Student: The target is the BTB domain of human KCTD19.

Target sequence: IKVYVGSHWYATTLQTLLKYPELLSNPQRVYWITYGQTLLIHGDGQMFRHILNFLRLGKLFLPSEFKEWPLFCQEVEEYHIPSLSEAL

Starting minibinder: HNYSIFAWPAKLKDGREINLLFWEISEEDVRSIIHLLKRFAGGELKGSAEYESENRIATVTEKRDYLELETRLKDRPYPVRNRISIEEVRELQ

Predicted complex (target, then binder):
């Protein structure tokens, strides 16, 4: 399936996303679009790549010298996924 | 929390299959929700309408090119939102 976030898109599996009902029921950011089997997320598309890796792996793996840490933390807060917030 | 969101594989008359996302749901409730969606696509309903069962509320809101289906469990605050095109609704079995 496709996940569109801002001006970016990512391919993933629905099985990966179903592990995180808090993401799928986020009242402010997330919509499931049946045509094209697409998850639409309002957010920063570049920051989402790290969030998607967490959804797949259960851990955060961020680059050394990650300059965008404050922006990333702000994005994480808006997803309301407790296990992701704990991984910061 | 002890509940999950499931992907319901809905079949279309033209052979396509789409997933509708729900908190745990019965086949009876899905069929009733599909019937409600079809009433909007057929022009019998406009604007917004609800379906209520023992443990859930489903709201369908008509938009320009799609229907917005918002479902939630009565004892939970967070809905799951599906956007379903009018064309898909006409084809739902």
């Amino acid at each position: 399936i496709k996940v569109y976030v801002g001006s970016h898109w990512y391919a993933t599996t629905l099985q990966t996303l179903l592990k995180y009902p808090e993401l799928l029921s986020n009242p402010q950011r997330v919509y499931w679009i049946t045509y094209g089997q697409t998850l639409l997320i309002h957010g920063d598309g570049q920051m989402f790549r790290h969030i998607l890796n967490f959804l797949r792996l259960g851990k955060l793996f961020l680059p050394s010298e990650f300059k965008e840490w404050p922006l990333f933390c702000q994005e994480v807060e808006e997803y309301h996924i407790p296990s992701l917030s704990e991984a910061l | 929390h002890n509940y999950s969101i499931f992907a319901w594989p809905a079949k279309l008359k033209d052979g396509r299959e789409i997933n509708l996302l729900f908190w745990e749901i019965s086949e009876e409730d899905v069929r009733s929700i599909i019937h409600l969606l079809k009433r909007f696509a057929g022009g019998e309903l406009k604007g917004s309408a609800e379906y209520e069962s023992e443990n859930r509320i489903a709201t369908v809101t008509e938009k320009r090119d799609y229907l917005e289906l918002e479902t939630r469990l009565k004892d939970r605050p967070y809905p799951v939102r599906n956007r379903i095109s009018i064309e898909e609704v006409r084809e739902l079995q």

Tutor: Every structure and every effect on binding discussed here comes from computation, not from measurement.

Student: What does p.Pro79Leu + p.Glu88Phe do to the binder?

Tutor: It is predicted to be very harmful, leaving no reliable bound arrangement. Binder Glu88 originally rests against target Thr34 and Tyr35, hydrogen-bonding to Thr34 and the Tyr35 backbone. Phenylalanine's side chain cannot make those bonds. Replacing binder Pro79, which grazes target Ser25, may also loosen its loop.

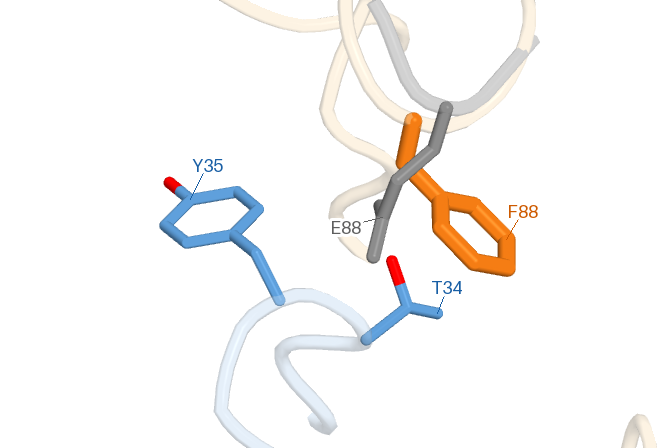
p.Glu88Phe overlaid on the earlier pose by target Thr34 and Tyr35, with the old side chain gray, the new orange and target residues blue. The close-ups each come from a single predicted structure, whose polar contacts are dashed; the text goes by what most predictions agree on, which may be fewer bonds.

Student: How about p.Arg83Ile + p.Val89Ala?

Tutor: Computed binding goes up, and this becomes the working design. Binder position 83 lies on a strand whose backbone pairs with target Trp32 and Thr34. Isoleucine keeps that pairing and the contacts with target Tyr31 and Ile33, and adds packing against Trp32. A compact hydrophobe may suit this patch, although the helix mutation at 89, with no lasting target contact, could contribute.

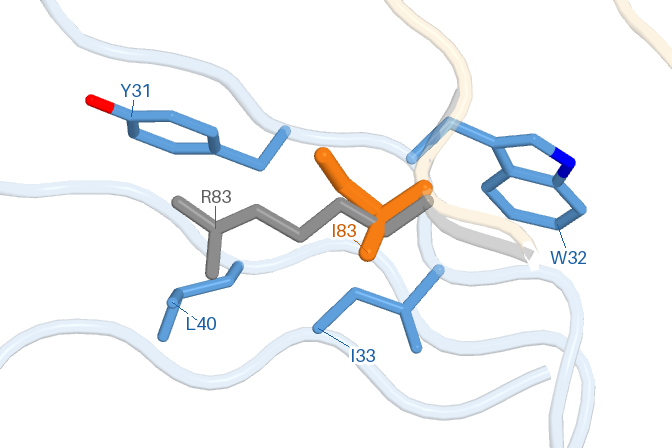
p.Arg83Ile beside target Tyr31, Trp32, Ile33 and Leu40.

Student: And p.His1Phe + p.Leu21Ala?

Tutor: This candidate is predicted to be severely damaging and cannot be placed with confidence. Binder Leu21, on the second strand, nestles against target Leu14, Leu24 and Trp32. Alanine probably leaves that hydrophobic cluster unfilled. Binder His1 has no regular contact to lose.

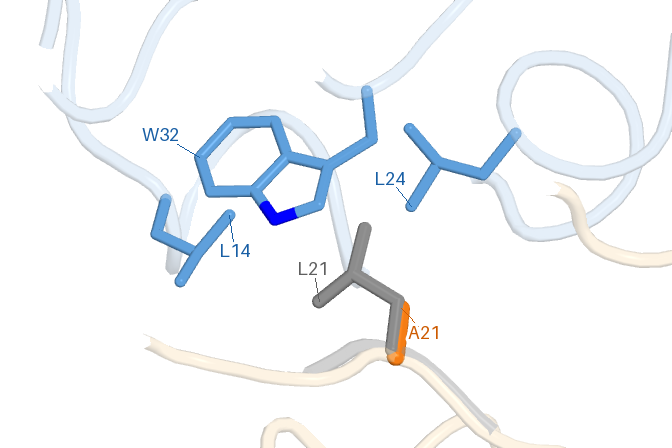
p.Leu21Ala overlaid on the earlier pose by target Leu14, Leu24 and Trp32.

Student: What happens with p.Glu70Asp + p.Tyr78Leu?

Tutor: The pair is predicted to be helpful, and both are carried forward. In the binder's loop, Tyr78 lies against target Ser25, whereas Leu78 meets target Pro27 and bonds to Ser25 through its own backbone. Leucine may fit the proline ring better. Binder position 70 stays off the interface, but its share is unknown.

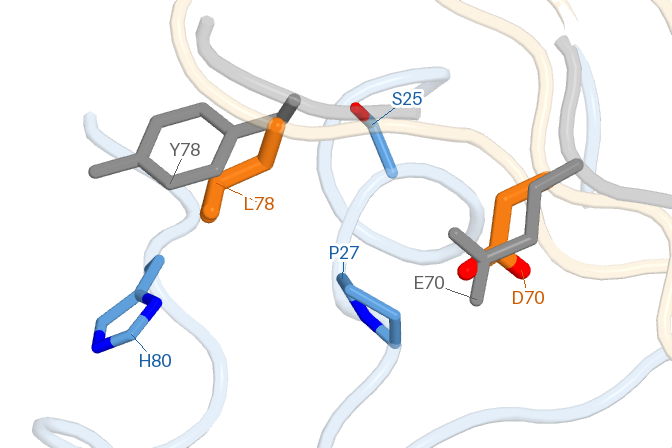
p.Tyr78Leu + p.Glu70Asp with target Ser25, Pro27 and His80.

Student: What about p.Asn19Ala + p.Val80Ile?

Tutor: Computed binding goes down sharply. Binder Asn19 touches target Leu14 and hydrogen-bonds to target Gln37. Alanine loses both, keeping only its backbone bond to target Trp32. Binder position 80 contacts target Ser25 either way, so the missing amide is the likelier cause.

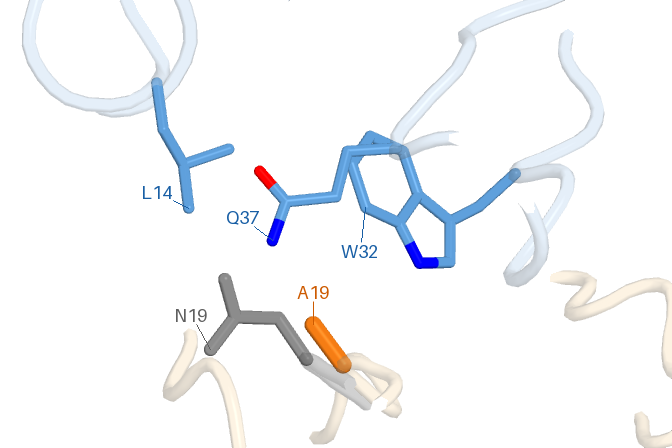
p.Asn19Ala near target Leu14, Trp32 and Gln37.

Student: And p.Asn19Tyr + p.Arg81Ile?

Tutor: That is predicted to be very damaging, with no dependable complex. Tyrosine may be too bulky where binder Asn19 meets target Gln37. Binder Arg81 normally lies along target Pro27 and Tyr31, which the shorter isoleucine might not span. Either could be responsible.

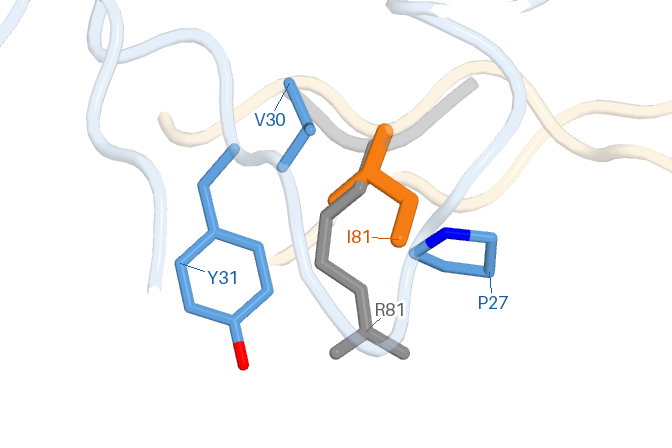
p.Arg81Ile overlaid on the earlier pose by target Pro27, Val30 and Tyr31.

Student: How does p.Leu78Gln + p.Ile83Met fare?

Tutor: It is predicted to be harmful. Binder Gln78 still touches target Pro27 but loses the backbone bond to target Ser25, while binder Met83 keeps isoleucine's contacts. Greater polarity at 78 or flexibility at 83 might explain the drop.

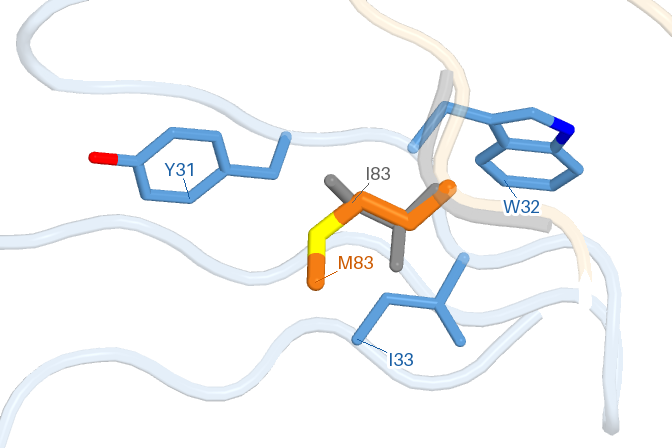
p.Ile83Met beside target Tyr31, Trp32 and Ile33.

Student: What of p.Val80Thr + p.Ile83Phe?

Tutor: Computed binding falls steeply, and the binder's placement becomes uncertain. Both mutations sit on the strand that pairs with the target. A ring at 83 could crowd target Tyr31 and Ile33, while threonine adds polarity where binder Val80 touches target Ser25.

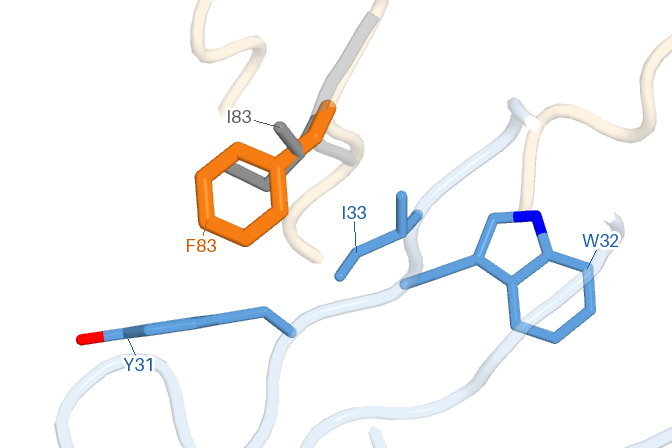
p.Ile83Phe overlaid on the earlier pose by target Tyr31, Trp32 and Ile33.

Student: What follows from p.Trp23Gln + p.Asn82Ile?

Tutor: This candidate is predicted to be advantageous and becomes the working design. Binder Gln23 trades tryptophan's packing against target Pro21 and Ser25 for a hydrogen bond to Ser25, and binder Tyr3 now reaches both residues. Binder Ile82 settles against target Trp32, which asparagine only brushes. Both swaps plausibly match their neighbors' chemistry, outweighing the contacts that binder Leu78 and Val80 lose with target Ser25.

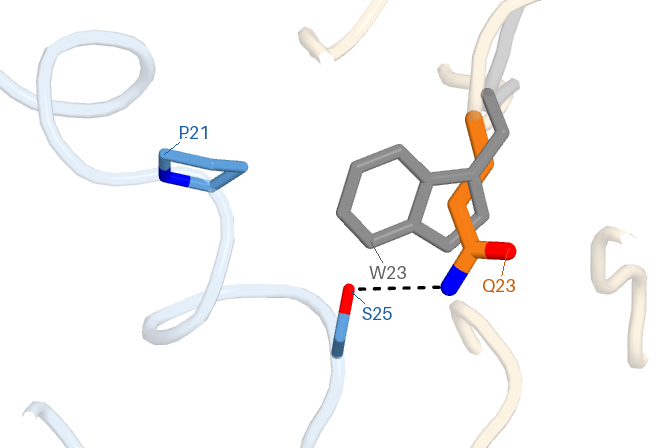
p.Trp23Gln near target Pro21 and Ser25.

Student: And p.Ala7Val + p.Pro79Val?

Tutor: Together they are predicted to be highly damaging, and no trustworthy arrangement emerges. Binder Ala7, on the first strand, skims target Leu14 and Leu18 and may lack room to grow. Binder Pro79 rests on target Pro27 in the working design, and valine could reshape that loop.

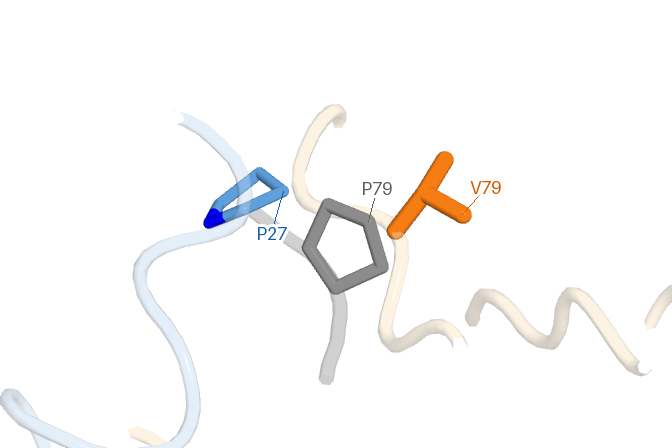
p.Pro79Val beside target Pro27.

Student: How about p.Tyr3His + p.Arg81Ile?

Tutor: Computed binding drops a long way, again without a reliable complex. Histidine may not reproduce binder Tyr3's contact with target Pro21 and bond to target Ser25. Both candidates carrying Ile81 fare badly, suggesting that arginine's reach along target Pro27 and Tyr31 matters, though neither isolates it.

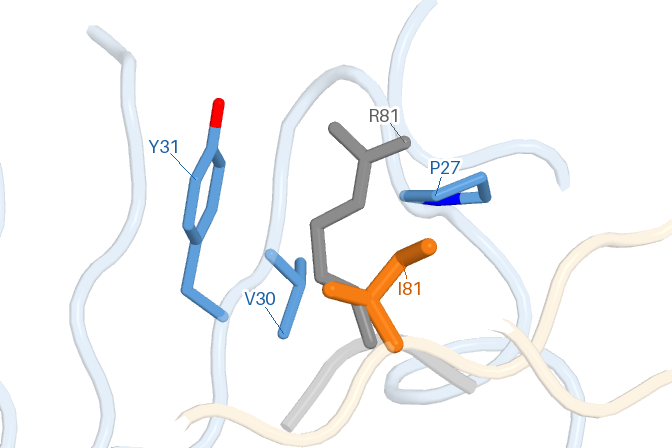
p.Arg81Ile overlaid on the earlier pose near target Pro27, Val30 and Tyr31.

Student: What does p.Glu17Trp + p.Ile83Arg do?

Tutor: Computed binding goes down. Binder Arg83 keeps isoleucine's contacts, and position 17 makes no lasting ones. Target Tyr35 regains contact with binder Ser85 but loses its backbone bond to binder Glu88. The contacts explain little, though the result fits a preference for isoleucine at 83.

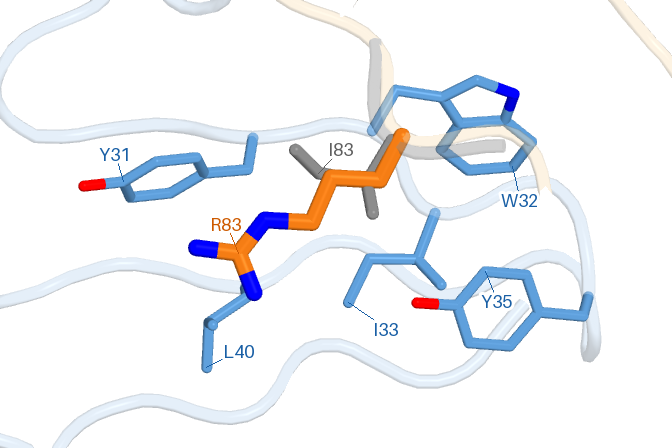
p.Ile83Arg among target Tyr31, Trp32, Ile33, Tyr35 and Leu40.

Student: And p.His1Ile + p.Pro79Phe?

Tutor: The combination is predicted to be very harmful. Binder Phe79 meets target Leu24 instead of Pro27, while binder Leu21 loses its contact with that leucine and binder Gln23 its bond to target Ser25. With position 1 still off the interface, the ring probably disturbs its neighbors.

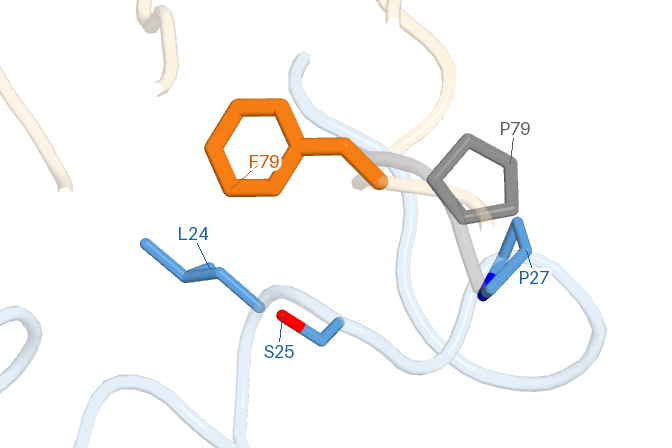
p.Pro79Phe near target Leu24, Ser25 and Pro27.

Student: What about p.Gln23Thr + p.Pro79Tyr?

Tutor: There is a large fall in computed binding. Binder Thr23 loses the bond to target Ser25, presumably being too short. Binder Tyr79 still touches target Pro27, but neighboring Leu78 moves from there to Ser25, suggesting a shifted loop.

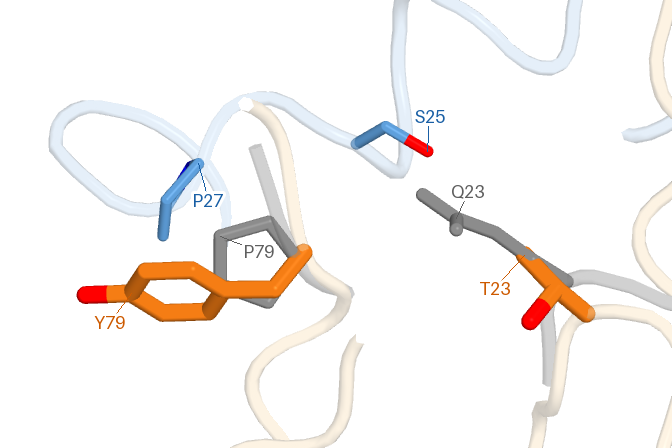
p.Pro79Tyr + p.Gln23Thr with target Ser25 and Pro27.

Student: How does p.His1Trp + p.Pro79Met turn out?

Tutor: It is predicted to be strongly damaging. Binder Met79 keeps contact with target Pro27, yet binder Leu78 loses it, binder Val80 leaves target Leu24, and binder Gln23 no longer bonds to target Ser25. Binder Trp1 makes no lasting contact, so the loss of proline's rigidity is the likelier explanation.

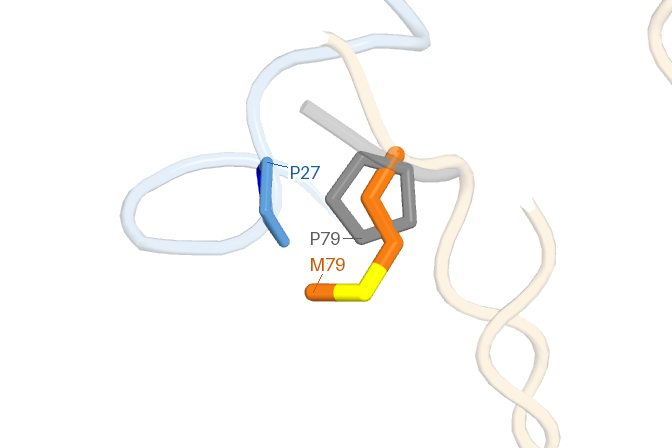
p.Pro79Met beside target Pro27.

Student: And p.Leu78Glu + p.Glu88Tyr?

Tutor: Computed binding goes far down, with no convincing placement. Glutamate puts a charge where binder Leu78 covers the nonpolar target Pro27, and tyrosine probably cannot reproduce binder Glu88's bonds to target Thr34 and Tyr35.

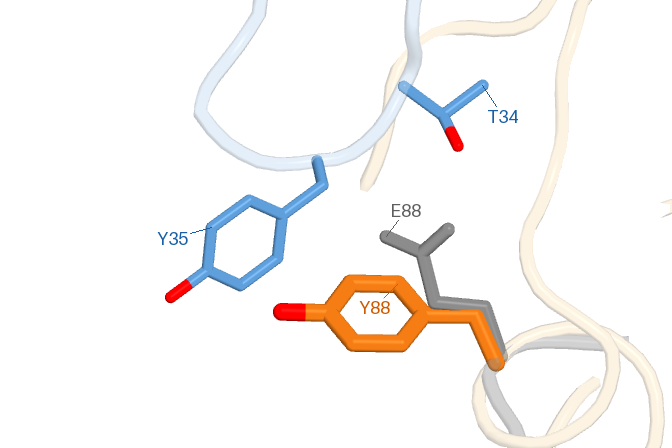
p.Glu88Tyr overlaid on the earlier pose by target Thr34 and Tyr35.

Student: Which design comes out best overall?

Tutor: The working design, carrying p.Trp23Gln + p.Glu70Asp + p.Tyr78Leu + p.Asn82Ile + p.Arg83Ile + p.Val89Ala. Its predicted binding is far better than the starting design's, and its interface is modelled with confidence.

Final sequence: HNYSIFAWPAKLKDGREINLLFQEISEEDVRSIIHLLKRFAGGELKGSAEYESENRIATVTEKRDYLELDTRLKDRPLPVRIIISIEEARELQ

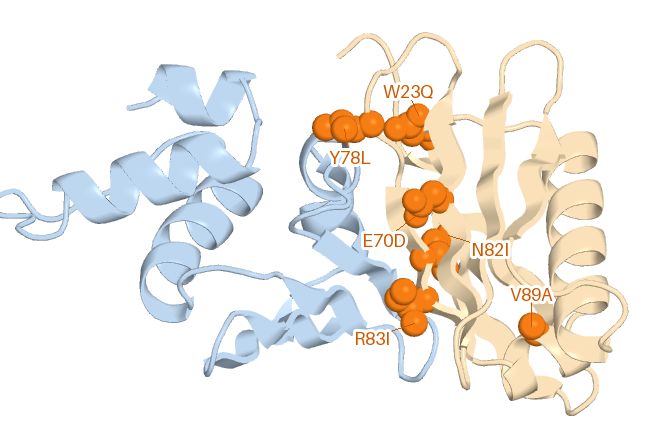
The whole final complex, with the target pale blue, the binder pale orange and side chains that differ from the start as orange spheres.

Student: So what does this target want from a binder?

Tutor: The predictions favor a binder strand whose backbone, at 81 and 83, pairs with target Trp32 and Thr34. Around it they favor medium-sized hydrophobes: binder Ile82 on target Trp32, binder Ile83 on target Tyr31 and Ile33, and binder Leu21 among target Leu14, Leu24 and Trp32. Target Pro27 is best covered by the binder's nonpolar Leu78, rigid Pro79 and long Arg81. Polar target residues get hydrogen-bonding partners: binder Tyr3 and Gln23 for Ser25, binder Asn19 for Gln37, and binder Glu88 for Thr34.

They disfavor replacing binder Pro79, shortening 19, 21 or 81, and placing aromatic rings at 19, 83 or 88. Because every candidate carries a pair of mutations, each single-position preference remains an inference.